# Mutating an antibody Fv against a bacterial ferredoxin

The target was a bacterial ferredoxin, with this sequence: MNNQKPSEPDVELADCIECGVCADLCPDVFEMTDAGYVRVIPQPVYPKDCVDEAIKHCPADCIRWNPQAPAGDES

The starting binder was an antibody Fv, with these chains: VH: QVQLVESGGGVVQPGRSLRLSCAASGFTFSSYSMHWVRQTPDRGLEWVAIIYKTQGKKFYADSVKGRFTISRDNYKNTLYLQMNSLRAEDTAVYFCARLVVKPRLGLGEDYWGQGTLVTVSS VL: DIQMTQSPSTLSASVGDRVTITCRASQSVYNVVAWYQQKPGKAPKLLIYKASNLETGVPSRFSGSGSGTEFTLTISGLQPDDFVTYYCLQQLGTYTFGQGTKVEIK

Modelled complex:
């Protein structure tokens, strides 16, 4: 099954341990907020190589490629 | 209640193979990463391998890489460790473990099996 | 593998003492370090997670600190039950235990 929508990375915040690894590996895509949780920085095209590295090395296994969220899912 | 029960240990000669099994119950097995950890009196705890809940994501300690294979059957709620080319230094008690890296919510607990003894000697 | 060098291997102390146990990682492991206590014949018990967070039900005399490559477990006011073995564990995708520290009565 091909992906009919552009993939975007998704972080399951309930599983996230807030270690900062993904932000170090892929800083254009992931950032640690002042509150300490991880945020995905919106990008017109997500760099696959560094996102894949972040997924591979996430200690909590909480990052995945997701089909693009519906337009109203911006929280 | 969570239970982890290892089996398959025994005495084998160097160079031979063994397969360990760990039967899991009392939790949704497929939702958790699972580990093998071994222990000896002189070397203490040594992590062996992890299989994450995400398919295909596995890591091994350098000491076993290329010789051991971790796998899981989510249908049977069973974790496996295939141990090939066994060496004397692989002699240890092997534990099946559910080790959680605590999320921001702080949920989840570690659980350990009772262990199964593997002895590799001539 | 990421090495975790734990020291000391054995520590002699008296009830009421303050002791520290250290672990050095061979490369940065961020804050992804746990500390475990193991009593003879028992499974290891989690004390500290993410370097400095106290696990529920663990007495407040236990504390952890550090980030990057240097980590410490401190026990303030040792109790009789604390004369057991302690391990650090890095959990950064792969896992490595330190060699362990046996705390013995002086």
């Amino acid at each position: 099954m091909n992906n009919q929508k552009p993939s975007e990375p998704d972080v399951e915040l309930a599983d996230c341990i807030e270690c900062g690894v993904c932000a170090d590996l892929c800083p254009d895509v992931f950032e640690m907020t002042d509150a300490g949780y991880v945020r995905v920085i919106p990008q017109p095209v997500y760099p696959k190589d560094c996102v894949d590295e972040a997924i591979k090395h996430c200690p909590a296994d909480c990052i995945r490629w997701n089909p693009q969220a519906p337009a109203g899912d911006e929280s | 209640q969570v239970q982890l029960v290892e089996s398959g240990g025994g005495v084998v000669q160097p160079g031979r193979s063994l397969r360990l099994s760990c039967a899991a119950s009392g939790f949704t097995f497929s939702s958790y990463s699972m580990h093998w950890v071994r222990q000896t009196p002189d070397r203490g705890l040594e992590w062996v391998a992890i299989i994450y809940k995400t398919q295909g994501k596995k890591f091994y300690a350098d000491s076993v890489k290329g010789r051991f294979t971790i796998s899981r059957d989510n249908y049977k709620n069973t974790l496996y460790l295939q141990m090939n080319s066994l060496r004397a230094e692989d002699t240890a008690v092997y534990f099946c473990a559910r080790l959680v890296v605590k999320p921001r919510l702080g949920l989840g607990e570690d659980y350990w099996g009772q262990g199964t003894l593997v002895t590799v000697s001539s | 593998d990421i090495q975790m060098t734990q020291s000391p291997s054995t520590l002699s102390a008296s009830v009421g003492d303050r002791v520290t146990i250290t672990c050095r990682a061979s490369q940065s492991v961020y804050n992804v370090v746990a500390w475990y206590q193991q009593k003879p014949g028992k499974a290891p018990k989690l004390l500290i997670y993410k370097a400095s967070n106290l696990e529920t039900g663990v007495p407040s005399r236990f504390s952890g600190s550090g980030s990057g490559t240097e980590f410490t477990l401190t026990i303030s006011g040792l109790q009789p039950d604390d004369f057991v073995t302690y391990y650090c564990l890095q959990q950064l995708g792969t896992y490595t235990f330190g060699q362990g520290t046996k705390v013995e009565i002086k």

Every structure and binding effect described here was predicted by computation, and none was measured in a laboratory. Binder residues are labelled HC (heavy chain) or LC (light chain) and numbered sequentially along each chain, not by an antibody numbering scheme.

The site centred on two stretches of the target, Ala14 to Asp24 and Ile55 to Asp61. In the starting model, CDR-H3 and the light chain covered the first, with HC Val101, LC Val32 and LC Lys50 gathered around target Ile17. CDR-H2 faced the second, including the acidic Asp61. Each variant was built on, and compared with, the working design, meaning the best one up to that point.

## Glycines in place of HC Lys57 and HC Pro103

HC Lys57 formed a salt bridge with target Asp61 and hydrogen-bonded to the target backbone at Ile55 and Lys56, while HC Pro103 rested against target Asp15. With glycine at both positions, the Fv was predicted to bind worse.

No reliable bound arrangement emerged. Lost side-chain contacts and floppier loops were both plausible causes, but neither mutation was tested alone.

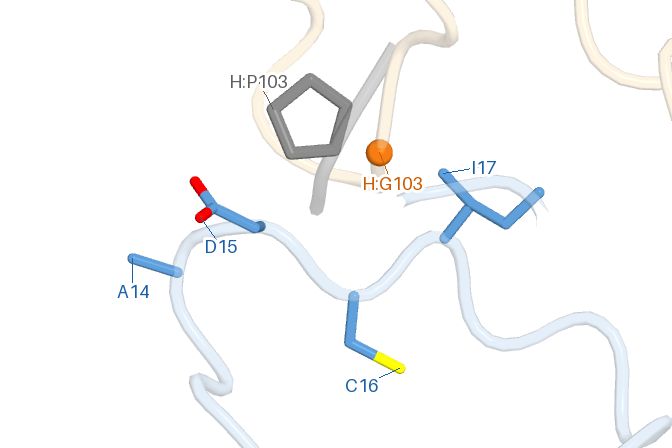
Glycine in place of HC Pro103, with the old side chain in gray, the new residue in orange, and target Ala14, Asp15, Cys16 and Ile17 in blue. Each close-up shows one of several predicted models, with close polar atoms joined by dashes; the text counts only contacts that most of the models share.

## Lysine in place of HC Leu105

HC Leu105, in CDR-H3, lay against target Ala14. The lysine variant behaved in the model much like the working design and was not kept.

The lysine found no lasting partner on the target, which suggested that the small hydrophobic contact it replaced had contributed little.

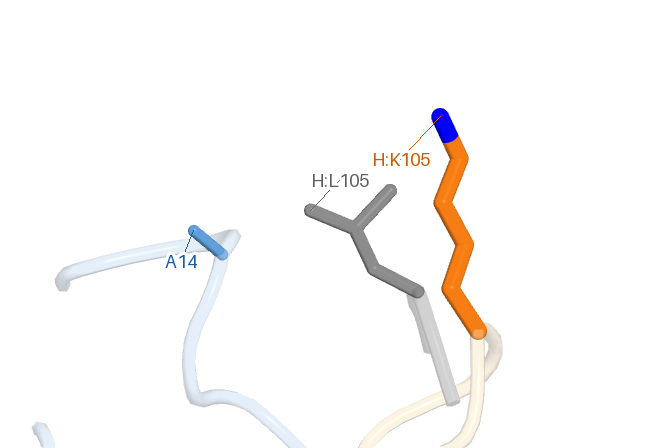
Lysine in place of HC Leu105, shown with target Ala14.

## Proline in place of LC Leu92

LC Leu92, in CDR-L3, only grazed target Val21 and Pro59. With proline there, predicted affinity decreased.

The complex could not be modelled with confidence. Since the leucine had so little contact to lose, the likelier problem was proline's restricted backbone, which may have distorted the loop.

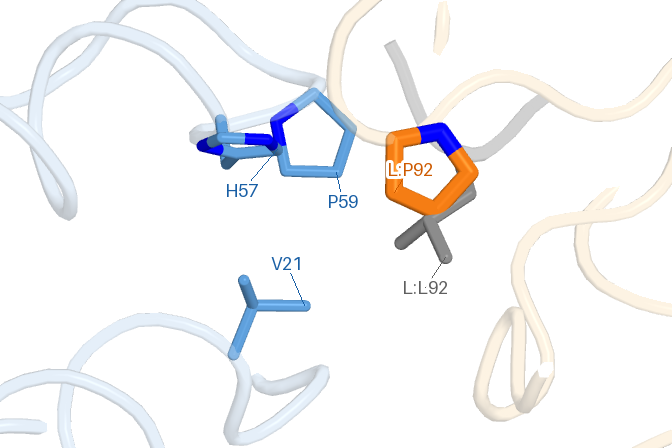
Proline in place of LC Leu92, shown with target Val21, His57 and Pro59.

## Arginine in place of HC Tyr52

HC Tyr52, in CDR-H2, leaned on target Asp61. The arginine variant was predicted to bind far better and became the working design.

HC Arg52 made a salt bridge with Asp61, packed against it and target Lys56, and hydrogen-bonded to the target backbone at Ile55 and Lys56. Nearby, HC Lys53 gained its own salt bridge to Asp61, HC Thr54 met target Arg64, and HC Gln55 bonded to the backbone of target Trp65. Arginine probably suited this spot because its positive guanidinium group can serve a carboxylate and backbone carbonyls at once, which tyrosine's lone hydroxyl does much less well.

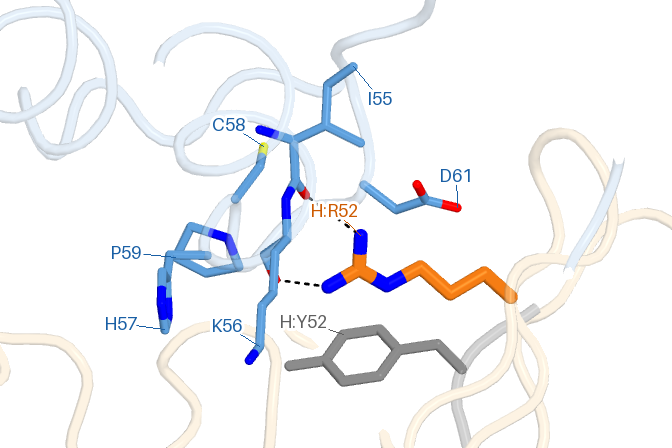
Arginine in place of HC Tyr52, shown with target Ile55 through Pro59 and Asp61.

## Isoleucine in place of HC Phe29, phenylalanine in place of LC Gly93

HC Phe29, in CDR-H1, had no stable contact with the target, and LC Gly93, in CDR-L3, merely skimmed target Lys56 through Pro59. The variant behaved as an improved binder in the prediction, and both mutations were carried forward.

LC Phe93 settled against target Lys56 and His57, while HC Ile29 made no consistent contact. HC Arg52 added a hydrogen bond to the backbone of target Cys58, and LC Val32 packed against target Ile17, although CDR-H2 lost contacts with target Arg64, Trp65 and Gln68. The new ring plausibly filled space that glycine had left empty, but an indirect contribution from HC Ile29 could not be excluded.

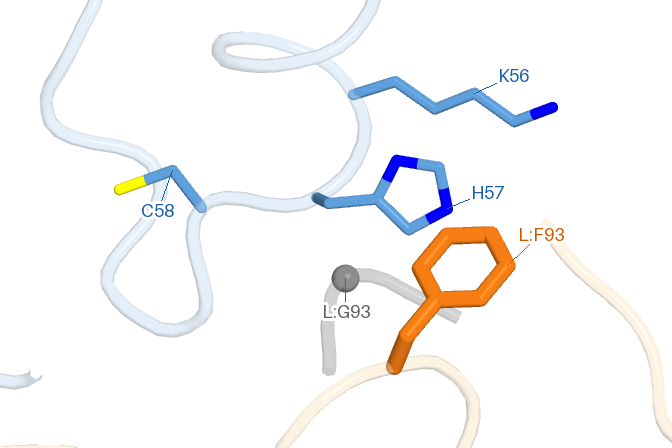
Phenylalanine in place of LC Gly93, shown with target Lys56, His57 and Cys58.

## Glutamine in place of HC Ser33

HC Ser33, in CDR-H1, just reached target Asp61. With glutamine, computed affinity roughly matched that of the working design, so serine stayed.

The glutamine lay against Asp61 and hydrogen-bonded to the backbone of target Pro59, and HC Lys53 gained a salt bridge with target Asp15. The cost of ordering a flexible polar side chain and stripping away its water may have cancelled these gains.

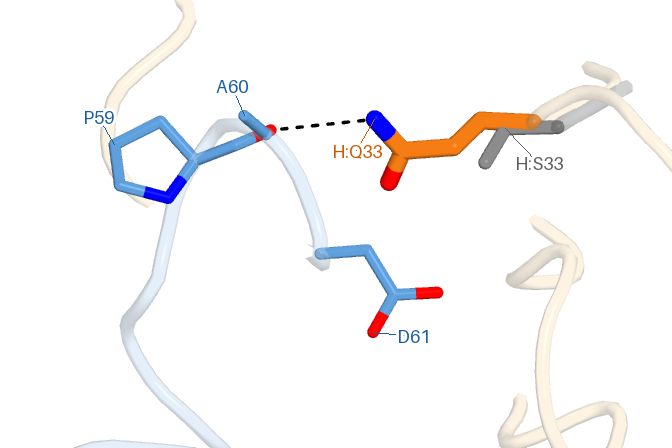
Glutamine in place of HC Ser33, shown with target Pro59, Ala60 and Asp61.

## Leucine in place of HC Val101

HC Val101, in CDR-H3, sat against target Ile17 and Pro59. The leucine variant was predicted to bind less well.

Leucine touched the same residues, and new salt bridges even appeared elsewhere, so the contacts did not explain the loss. Perhaps the shorter, beta-branched valine fitted with less strain.

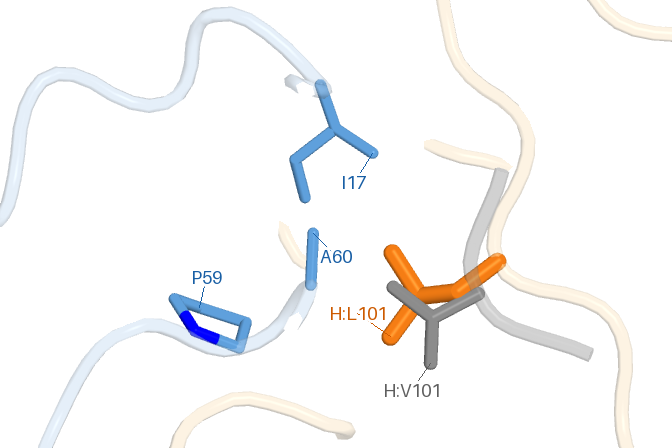
Leucine in place of HC Val101, shown with target Ile17, Pro59 and Ala60.

## Tyrosine in place of LC Asn31, methionine in place of LC Phe93

LC Asn31, in CDR-L1, brushed target Cys19, and LC Phe93 covered target Lys56 and His57. As modelled, this variant was a severely compromised binder.

LC Tyr31 pressed against target Glu18 and Cys19 and hydrogen-bonded to the target backbone from Ile17 to Cys19. LC Met93 kept the phenylalanine's partners, but HC Arg52 lost its bond to target Ile55. The bulky tyrosine may have shifted the docking, or methionine may have been a poor substitute for the ring; the pairing left this unresolved.

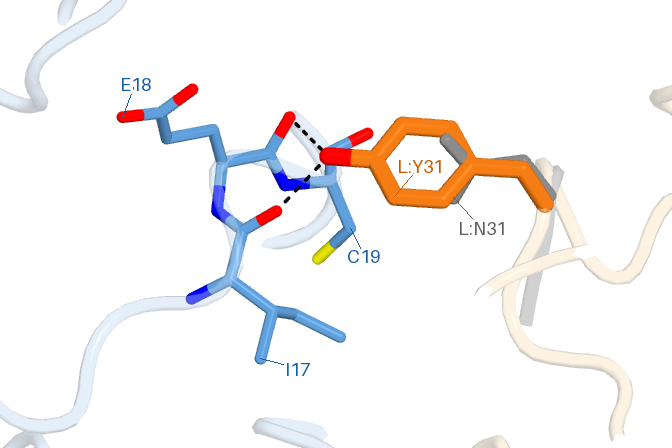
Tyrosine in place of LC Asn31, shown with target Ile17, Glu18 and Cys19.

## Serine in place of HC Lys102

HC Lys102, in CDR-H3, made only glancing contact with target Ile17. On mutation to serine, predicted affinity fell.

Serine's contact was similarly faint, and LC Leu92 gained packing against target Val21, so no lost contact accounted for the result. One possibility was that the lysine's positive charge had attracted this acidic target from a distance.

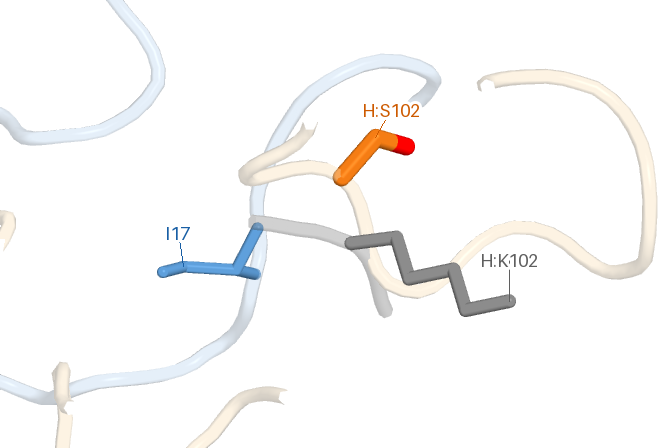
Serine in place of HC Lys102, shown with target Ile17.

## Leucine in place of LC Val32

LC Val32, in CDR-L1, nestled against target Ile17 and Pro59. The leucine variant was predicted to bind far worse.

Leucine kept Pro59 but traded Ile17 for target Cys19. New heavy-chain contacts with target Asp15, Cys16 and Glu18 did not compensate. The longer side chain probably spoiled a close fit around Ile17, conservative though the mutation looked.

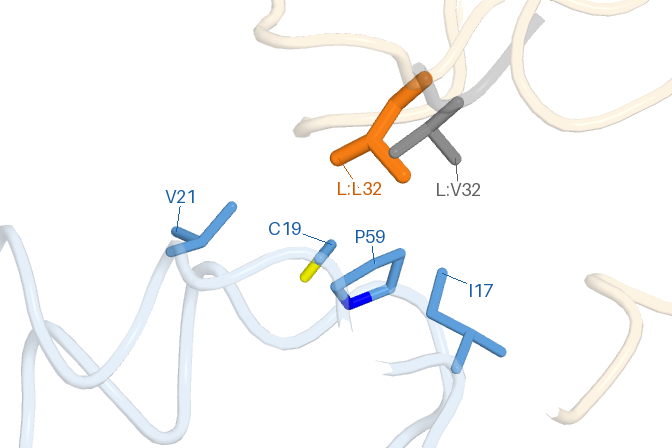
Leucine in place of LC Val32, shown with target Ile17, Cys19, Val21 and Pro59.

## Arginine in place of HC Thr54

HC Thr54, in CDR-H2, hydrogen-bonded to target Asp61 through both its backbone and its side chain. The arginine variant behaved as a much weaker binder in the model.

Those bonds vanished, the new positive charge sat close to target Arg64, and HC Arg52 lost its bonds to target Ile55 and Lys56. Repulsion and a broken hydrogen-bond network likely acted together. Even on an acidic target, the nearest charge can be positive.

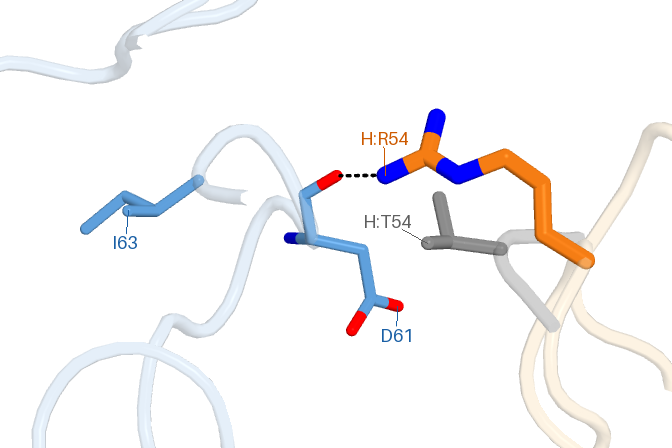
Arginine in place of HC Thr54, shown with target Asp61 and Ile63.

## Valine in place of LC Leu92

LC Leu92 now lay at the fringe of target Val21, His57 and Pro59. With valine, predicted affinity was about unchanged, and leucine was retained.

Valine packed against Val21 and made a backbone hydrogen bond to His57, while HC Lys57 met target Ile55. However, HC Arg52 lost its bond to target Cys58, and LC Phe93 slipped off target Lys56. The gains and losses seemed to balance.

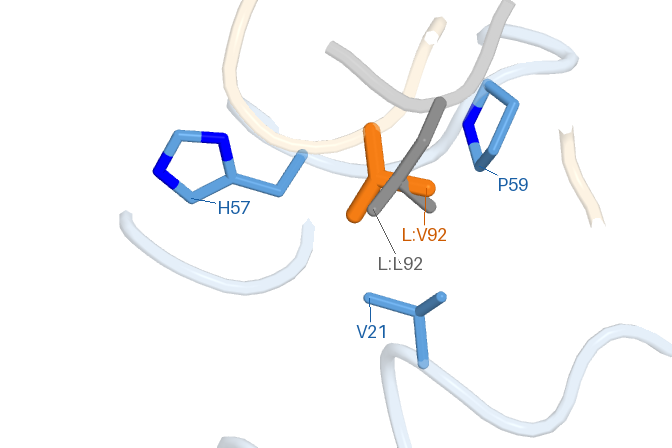
Valine in place of LC Leu92, shown with target Val21, His57 and Pro59.

## Methionine in place of LC Asn31

LC Asn31 still had only marginal contact with target Cys19. The methionine variant was predicted to bind better and became the working design.

Methionine packed against Cys19, with no contacts gained or lost elsewhere. Its flexible, nonpolar side chain probably adapted to the cysteine without disturbing the rest of the interface, something the rigid tyrosine in the earlier pair may have failed to do.

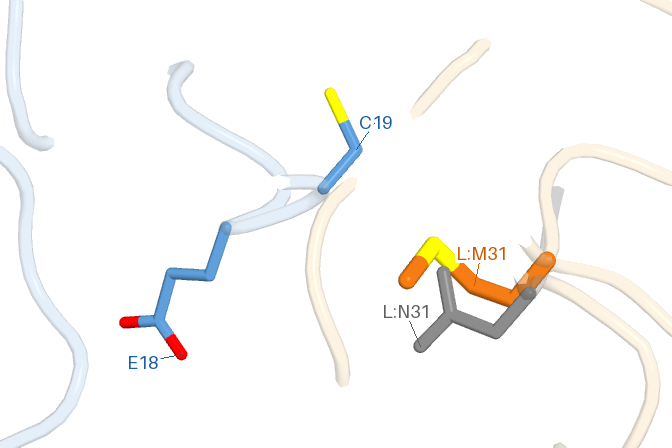
Methionine in place of LC Asn31, shown with target Glu18 and Cys19.

## Alanine in place of HC Gln55, leucine in place of LC Phe93

HC Gln55, in CDR-H2, scarcely reached target Ala69, while LC Phe93 rested on target Lys56 and His57. The variant was modelled as roughly equivalent to the working design, and neither mutation was kept.

HC Ala55 grazed target Glu74, LC Leu93 held only His57, and HC Arg52 lost its bond to target Ile55. Unless the mutations offset each other, the glutamine seemed dispensable and an aromatic ring at LC position 93 seemed optional.

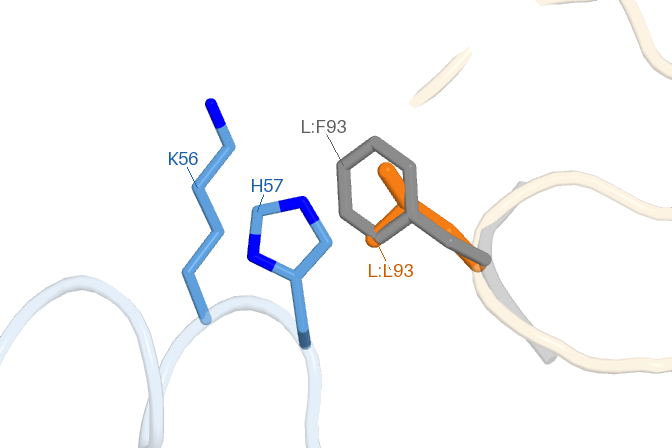
Leucine in place of LC Phe93, shown with target Lys56 and His57.

## Proline in place of HC Val101

In this working design, HC Val101 contacted target Ile17, Pro59 and Ala60. Proline lowered the predicted affinity.

It kept Ile17 and Pro59 but lost Ala60, and HC Pro103 came away from Ile17, possibly because the loop changed shape. Together with the leucine result, this suggested that the position depended on valine's shape as well as its hydrophobicity.

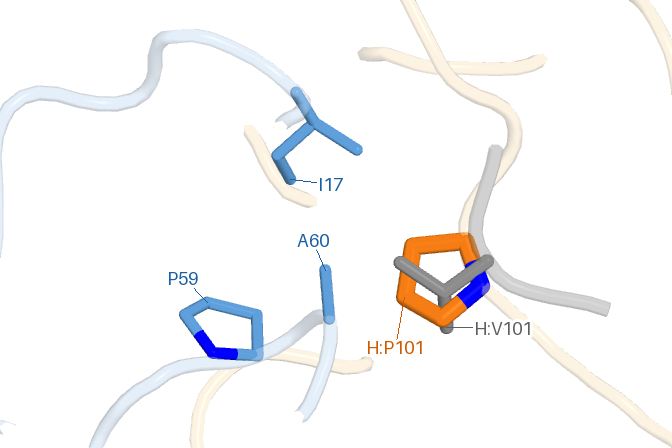
Proline in place of HC Val101, shown with target Ile17, Pro59 and Ala60.

## The resulting design

The best design carried isoleucine in place of HC Phe29, arginine in place of HC Tyr52, methionine in place of LC Asn31 and phenylalanine in place of LC Gly93. It was predicted to bind far better than the starting Fv, with a confidently modelled interface.

Its chains were: VH: QVQLVESGGGVVQPGRSLRLSCAASGFTISSYSMHWVRQTPDRGLEWVAIIRKTQGKKFYADSVKGRFTISRDNYKNTLYLQMNSLRAEDTAVYFCARLVVKPRLGLGEDYWGQGTLVTVSS VL: DIQMTQSPSTLSASVGDRVTITCRASQSVYMVVAWYQQKPGKAPKLLIYKASNLETGVPSRFSGSGSGTEFTLTISGLQPDDFVTYYCLQQLFTYTFGQGTKVEIK

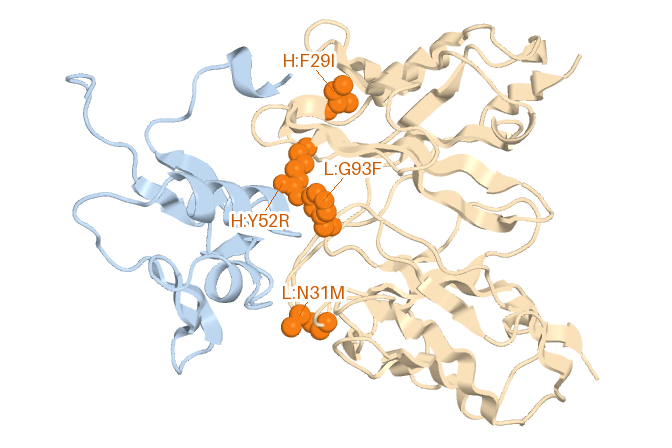
The whole final complex, with the target in pale blue, the binder in pale orange and the side chains that differ from the start as orange spheres.

## What this ferredoxin wanted from a binder

Around target Asp61, the predictions favored well-placed positive charge and hydrogen-bond donors. Arginine at HC position 52 gave the largest gain, and in the final model it lay against Asp61 and bonded to the target backbone at Ile55, Lys56 and Cys58. HC Lys53 supplied the salt bridge to Asp61, and the small, neutral HC Thr54 hydrogen-bonded to it.

Against target Ile17 and Pro59, the predictions favored compact valines at HC position 101 and LC position 32, with HC Pro103 and LC Lys50 also enclosing Ile17. Beyond that core, they favored flexible, nonpolar methionine at LC position 31 against target Cys19 and, less certainly, a sizeable hydrophobic residue at LC position 93 against target His57. HC Phe59 on target Lys56 and LC Tyr30 on target Val21 and Asp24 completed the interface, though neither was varied.

The predictions disfavored leucine at either valine, arginine at HC position 54 near target Arg64, and serine in place of HC Lys102. They also disfavored proline at HC position 101 or LC position 92, the paired glycines at HC positions 57 and 103, and LC Tyr31 combined with LC Met93. Extra contacts alone were a poor guide, since several variants gained them with no predicted benefit.